The starting design is a 123-residue nanobody set against a mostly helical face of L antigen family member 3 from Flustrina.

Target, possibly one domain of the protein: MSMDLTATSKPLLTANVCIPFFTDKDAEIAYNTLRVDKEPPRGGCVKTLSVEGKNLNISYTATDPKKLRVGINSFMDSLTLVIETIQMFGGSIDT

Starting nanobody: QVQLQESGGGLVQAGGSLRLSCAASGRTSSLNAMGWFRQAPGKEREFVTAIWIASGYTNYADSVKGRFTISRDNAKNTAYLQMNSLKPEDTAVYYCAGVSLSLGSGRKLSRYWGQGTQVTVSS

A model of the two together, with the target as the first chain:
């Protein structure tokens, strides 16, 4: 028996966001702050967060476009607060 | 809510050292970052340094890099600012700051300020 026999035919939808910061330190701060957020799963919506150099990368995967939009909007709202905090504490965009 | 209490300010000769403390009380487990700002007479409040509590990452204003060090005692919920090689231009009121982020439902950024402590560096 194969695990493939239980797979659904629903397409997986993906959204990828890359947020460049001026420094790798600011990107790391944002990553460490956002990755510890304990949001409950929203059925078929998976968030993958990573950092490479100055870039914060997020990938959302969902089977439902509405859940994808909700997940992205929620992330963007959280990111806005994190960026405000980084800027308050001398972030690289404004001093 | 969080209350911040500064201590350790005073008068010091140029080239000297001081250590400031900022004790946090209340809902301190909600804090994401703590830091220090300063305001000299007739100037705008400016960023000095901060520490991000979960990661331990620090940031410093260019004017204090290499001379000032921020640290934190997790058990006491206290941030420290070690100020070495002090200059007259470091003279200011130093304010402790704290930030709490709620990133779940009811997303909120809360900012907390201490009362300020005077640091005076004479030449």
């Amino acid at each position: 028996m194969s695990m493939d026999l239980t797979a659904t035919s629903k397409p997986l939808l993906t959204a990828n966001v890359c947020i460049p910061f001026f420094t790798d330190k600011d990107a790391e701060i944002a990553y460490n702050t956002l990755r510890v957020d304990k949001e409950p799963p929203r059925g078929g919506c998976v968030k993958t967060l990573s950092v490479e150099g100055k870039n914060l990368n997020i990938s959302y995967t969902a089977t439902d476009p509405k859940k994808l939009r909700v997940g992205i909007n929620s992330f963007m709202d959280s990111l806005t607060l994190v960026i405000e905090t980084i800027q308050m504490f001398g972030g690289s965009i404004d001093t | 809510q969080v209350q911040l209490q500064e201590s350790g300010g005073g008068l010091v000769q140029a080239g000297g050292s001081l250590r400031l403390s900022c004790a946090a009380s209340g809902r301190t487990s909600s804090l994401n970052a703590m830091g220090w700002f300063r305001q000299a007479p007739g100037k705008e409040r400016e960023f000095v340094t901060a520490i991000w509590i979960a990661s331990g990452y620090t940031n410093y204003a260019d004017s204090v890099k290499g001379r000032f060090t921020i640290s934190r005692d997790n058990a006491k919920n206290t941030a420290y600012l070690q100020m070495n090689s002090l200059k007259p231009e470091d003279t200011a009121v130093y304010y402790c700051a704290g930030v709490s982020l709620s990133l779940g439902s009811g997303r909120k950024l809360s900012r907390y300020w201490g009362q300020g402590t005077q640091v005076t560096v004479s030449s």

Every structure and binding outcome here comes from computation, not experiment. Numbering runs sequentially along each chain, with no antibody scheme.

The nanobody's A33, F37, F47, A50 and V99 surround target F89. In CDR2, W52 lies against target I29, T85 and I86, while N59 hydrogen-bonds to the backbone of target F89 and G90. CDR3 follows a helix, placing L101 on target L81 and V82, and pairing R107 and R111 with target D77 and E84 respectively.

S55N+L103Y+R111N comes out behind the starting design in the prediction. N55 reaches target N32, but Y103 loses target L34, and neutral N111 gives up the salt bridge to target E84. Either loss could contribute, though their effects cannot be separated.

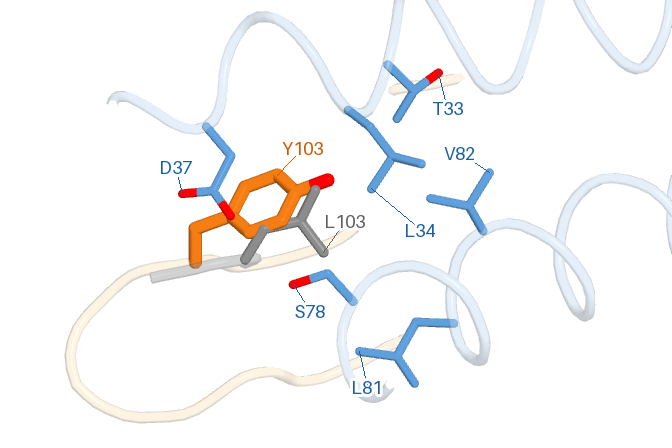
L103Y near target L34, D37 and S78, with the old side chain gray, the new one orange and target residues blue. These views use one predicted model apiece and draw its polar contacts as dashes; some don't hold up in repeat predictions, and the text doesn't count them.

With N59Y+L103S, predicted binding is reduced and the pose shifts. Y59 trades backbone hydrogen bonds at target F89 and G90 for packing on target I29. Small, polar S103 makes no lasting contact, so both ends of the interface probably lose some grip.

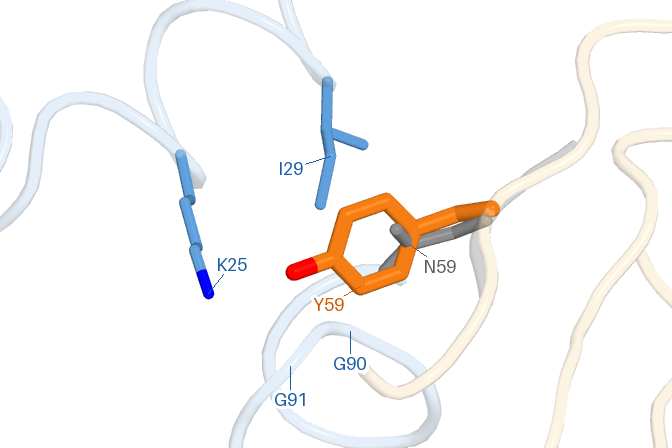
N59Y near target K25, I29 and G90, with the old binder laid onto the new pose.

A33H brings a predicted loss. Histidine keeps target F89 and adds T85, but the binder's F37, W52 and N59 each lose a contact. The ring seems to disturb its neighbors.

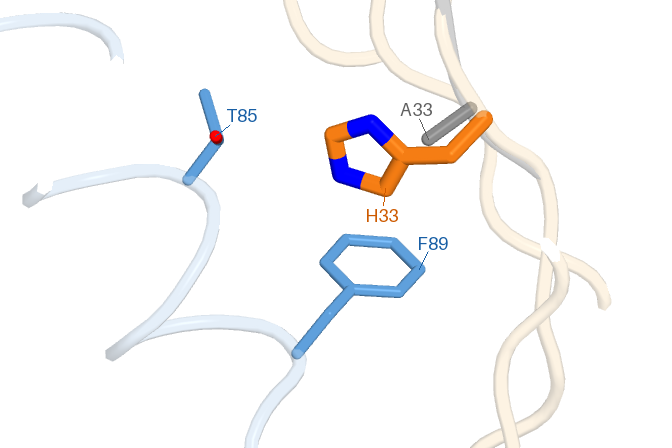
A33H beside target T85 and F89.

G35L+T58D falls far behind in the prediction. G35 only grazed target F89, and T58 made a backbone hydrogen bond to target K25. The variant has no reliable pose, so contacts cannot explain the drop.

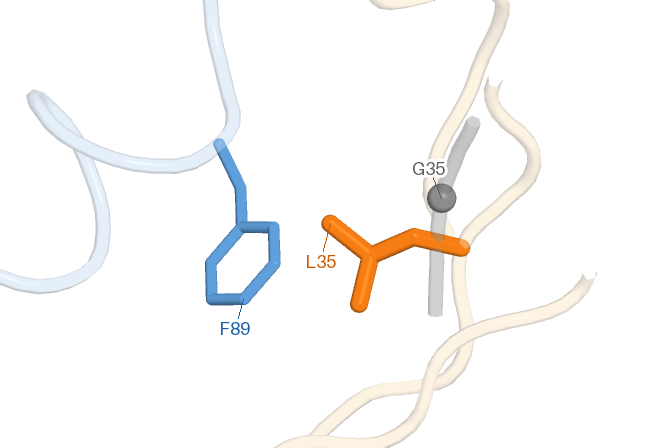
G35L beside target F89.

G35Y on its own reduces predicted binding. Tyrosine reaches target M88 and F89, but the binder's F37 and V99 lose F89, and W113 loses M88. Glycine, having no side chain, may leave room that the target needs.

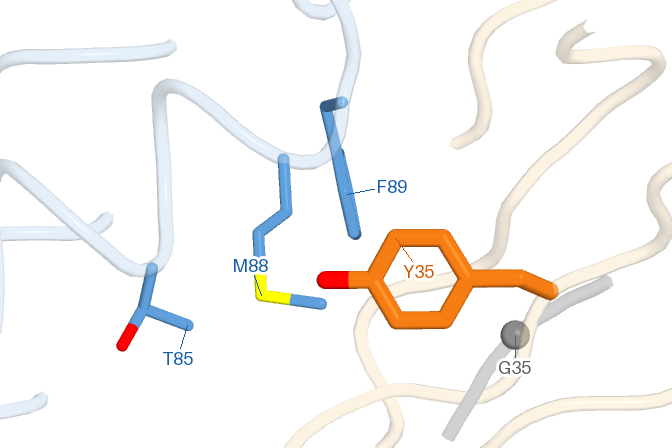
G35Y with target T85, M88 and F89.

K108R leaves predicted binding essentially unchanged. Both side chains are positive and merely brush target L81, so the starting design remains the running best.

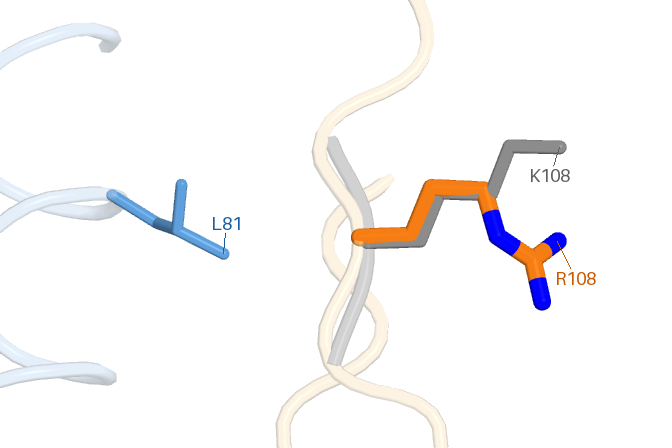
K108R near target L81.

Y57I+R107E comes out ahead in the prediction and becomes the running best. I57 keeps target E28 and I29 and adds K25. E107 gives up arginine's hydrogen bonds to target S74 and S78 and its salt bridge to D77. Isoleucine may fit well enough to offset that, but neither substitution is tested alone.

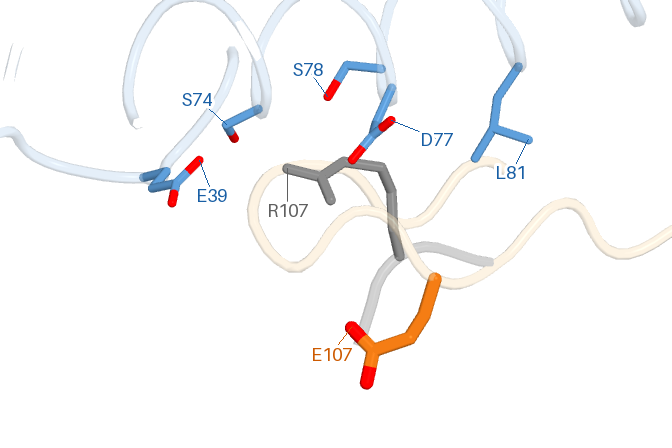
R107E with target S74, D77, S78 and L81.

S102N+E107K+L109I yields a predicted gain and is carried forward. K107 restores hydrogen bonds to target S74 and S78 and puts a positive charge by acidic D77. I109 extends from target L81 to E84, while N102, like serine, hardly meets the target. The lysine is a plausible contributor, though the gain belongs to the set.

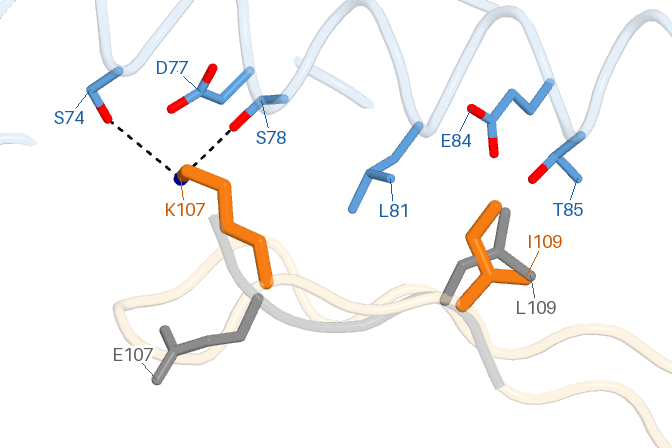
E107K and L109I with target S74, D77, S78, L81 and E84.

For A33W+T58A+I109F, the predicted loss is large. W33 spreads onto target I29, T85 and I86, the very residues the binder's W52 now loses, suggesting that the rings compete. Meanwhile, A58 lacks the backbone hydrogen bond to target K25, and F109 leaves target L81 and E84 for T85.

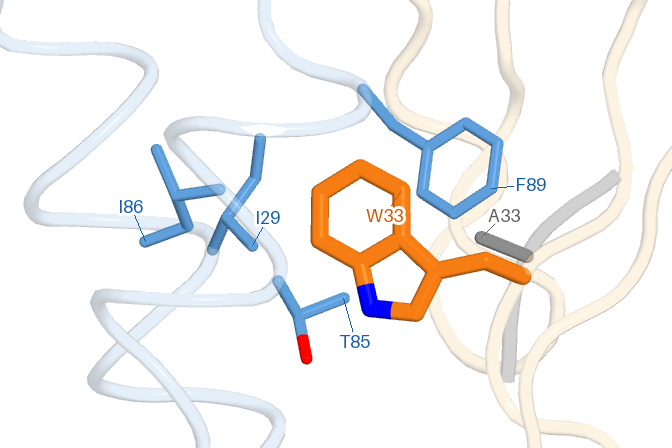
A33W with target I29, T85, I86 and F89.

V99F+L101G+I109P sharply reduces predicted binding. The original side chains covered much of the target stretch from L81 to F89, and no dependable pose emerges without them. Crowding at 99, lost packing at 101 and a proline-constrained loop are all possible causes.

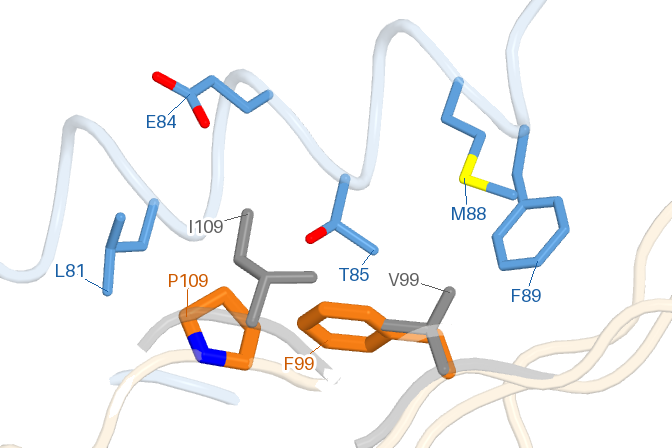
V99F and I109P laid onto the earlier design's pose, near target L81, E84, T85, M88 and F89.

A33V improves predicted binding and joins the running best. Like alanine, valine packs on target F89, while the binder's L101 loses target T85 and R111 loses target M88. Those changes do not explain the gain, but a small branched side chain may fill the space more snugly without the disruption seen with rings.

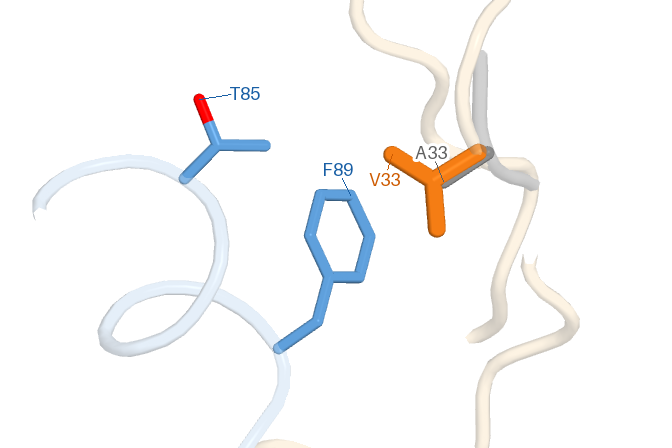
A33V beside target T85 and F89.

L101I makes no real difference to the prediction. Isoleucine keeps target V82 and trades L81 for T85, apparently an even exchange of greasy contact along the helix.

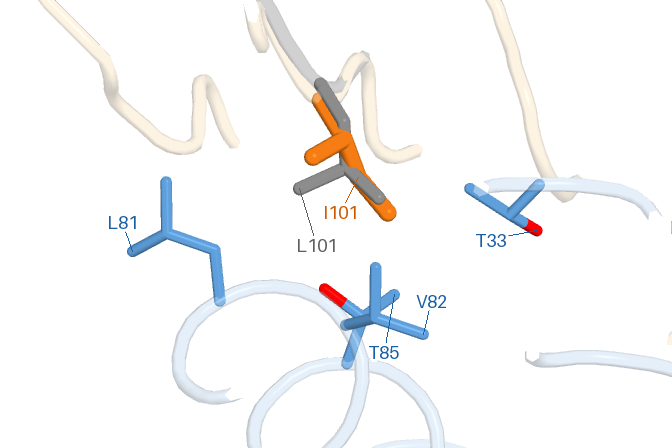
L101I with target L81, V82 and T85.

L103F comes out level in the prediction. Phenylalanine keeps target S78 and exchanges L81 for T33, L34 and V82. The wider reach brings no evident advantage.

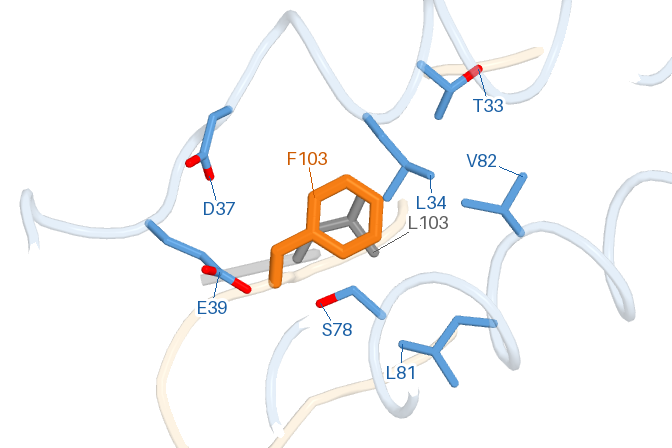
L103F with target T33, L34, S78, L81 and V82.

With A97G, predicted binding holds about steady. Removing the methyl group loosens contact with target F89, and the binder's R111 loses its salt bridge to target E84. Neither interaction appears essential here.

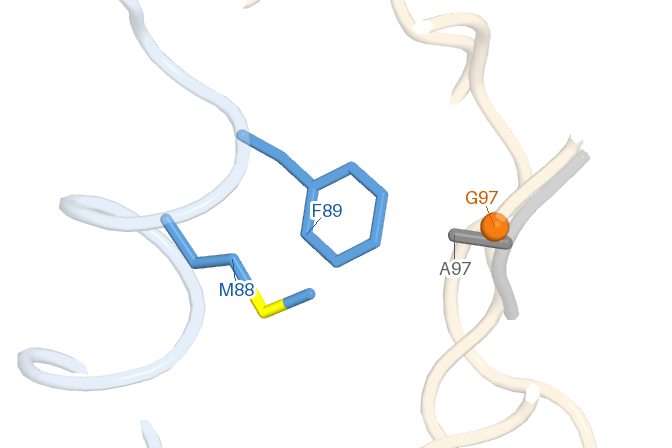
A97G near target M88 and F89.

L101I+L103F+I109L ties with the running best in the prediction. I101 adds target T85, F103 spreads toward target T33, L34 and D37, and L109 retains target L81 and E84. These positions seem tolerant of similar hydrophobic replacements, even in combination.

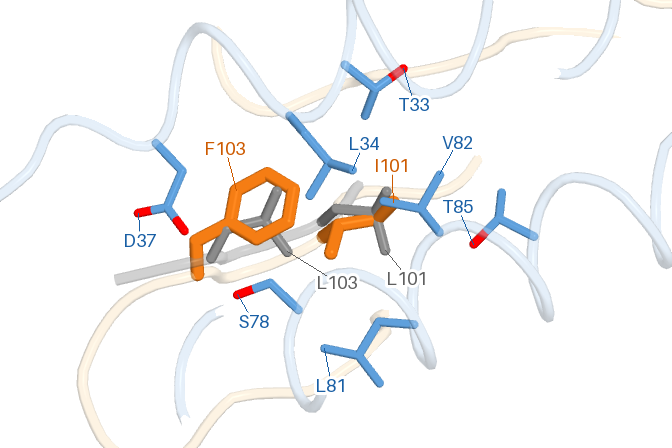
L103F and L101I with target T33, L34, D37, L81, V82 and T85.

K108R, now on the design carrying V33, again leaves predicted binding about where it was. Arginine still only skims target L81.

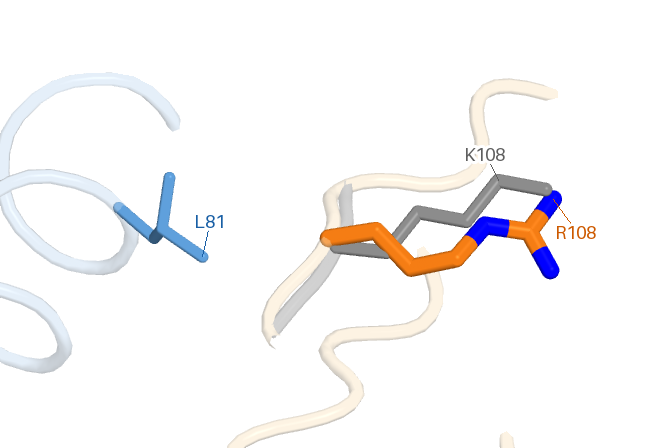
K108R beside target L81.

K108R+I109L gives neither a predicted gain nor a loss. R108 stays peripheral, L109 keeps target L81 but loses E84, and the binder's R111 regains target M88. The branching at position 109 seems to matter little.

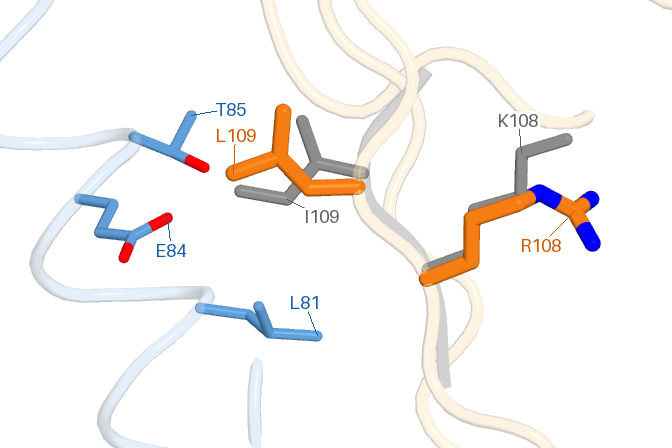
I109L and K108R with target L81, E84 and T85.

T58I+N59D+V99N lands far behind in the prediction. I58 preserves the backbone hydrogen bond to target K25. D59 forms a salt bridge with that lysine, but sits near the like charge of target D26 and loses the backbone bonds to target F89 and G90. N99 loses target M88 and puts a polar group against F89. Any of these costs could outweigh the new salt bridge.

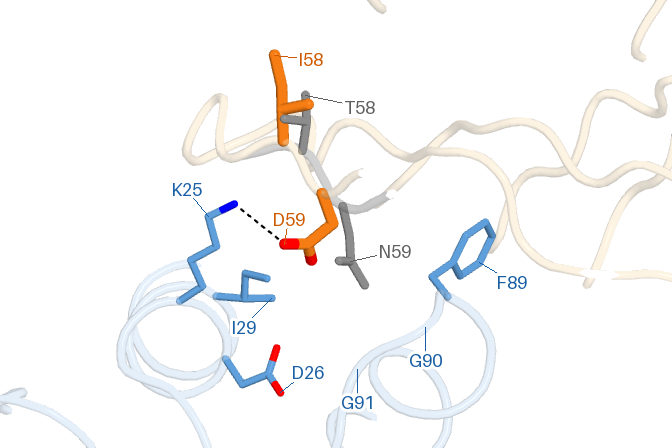
N59D and T58I with target K25, D26, F89 and G90.

G35N reduces predicted binding. Asparagine packs on target F89 and hydrogen-bonds to its backbone, yet the binder's V33 and A50 lose F89, and F37 loses target M88. As with tyrosine, a side chain here seems to displace existing packing.

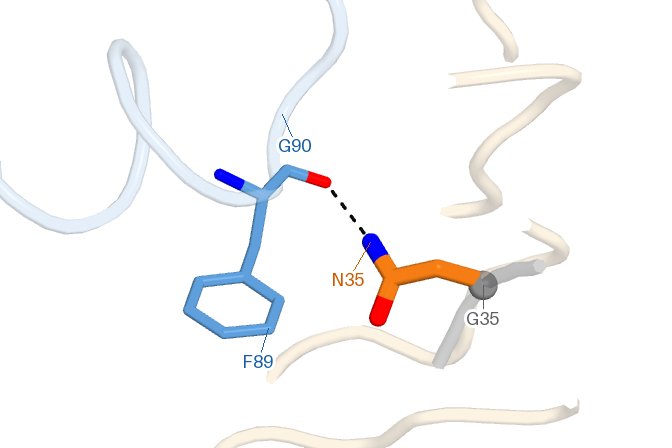
G35N beside target F89 and G90.

The overall best is the variant that introduced V33, carrying A33V+Y57I+S102N+R107K+L109I relative to the start. It comes out far ahead of the starting design in the prediction, with a confidently modelled interface.

Final nanobody: QVQLQESGGGLVQAGGSLRLSCAASGRTSSLNVMGWFRQAPGKEREFVTAIWIASGITNYADSVKGRFTISRDNAKNTAYLQMNSLKPEDTAVYYCAGVSLNLGSGKKISRYWGQGTQVTVSS

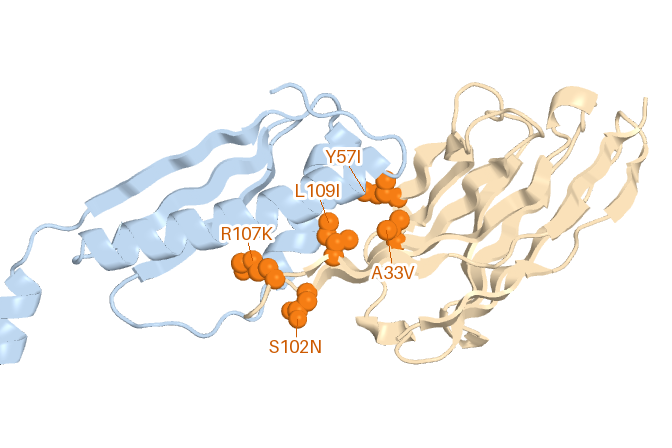
The whole final complex, with the target pale blue, the binder pale orange and side chains that differ from the start as orange spheres.

Against this target, the predictions favor a snug hydrophobic pocket around its F89 and neighboring M88, formed by the binder's V33, F37, F47, A50, V99 and W113. Valine is preferred at 33 and glycine at 35. Rings at 33 and the side chains tried at 35 are best avoided, since their new contacts tend to come at their neighbors' expense.

In CDR2, the favored arrangement has W52 and I57 on the target's I29 patch, T58 bonding through its backbone to target K25, and neutral N59 bonding to the backbone of target F89 and G90. Along CDR3, it has hydrophobic side chains at 101, 103 and 109 around target L81 and V82, and lysine at 107 by target S74, D77 and S78. Replacing N59 or V99, or stripping the hydrophobic side chain from 101 or 103, accompanies predicted losses, though only in combinations. Conservative swaps at 101, 103, 108 and 109 are tolerated, but simply touching more of the target does not improve predicted binding.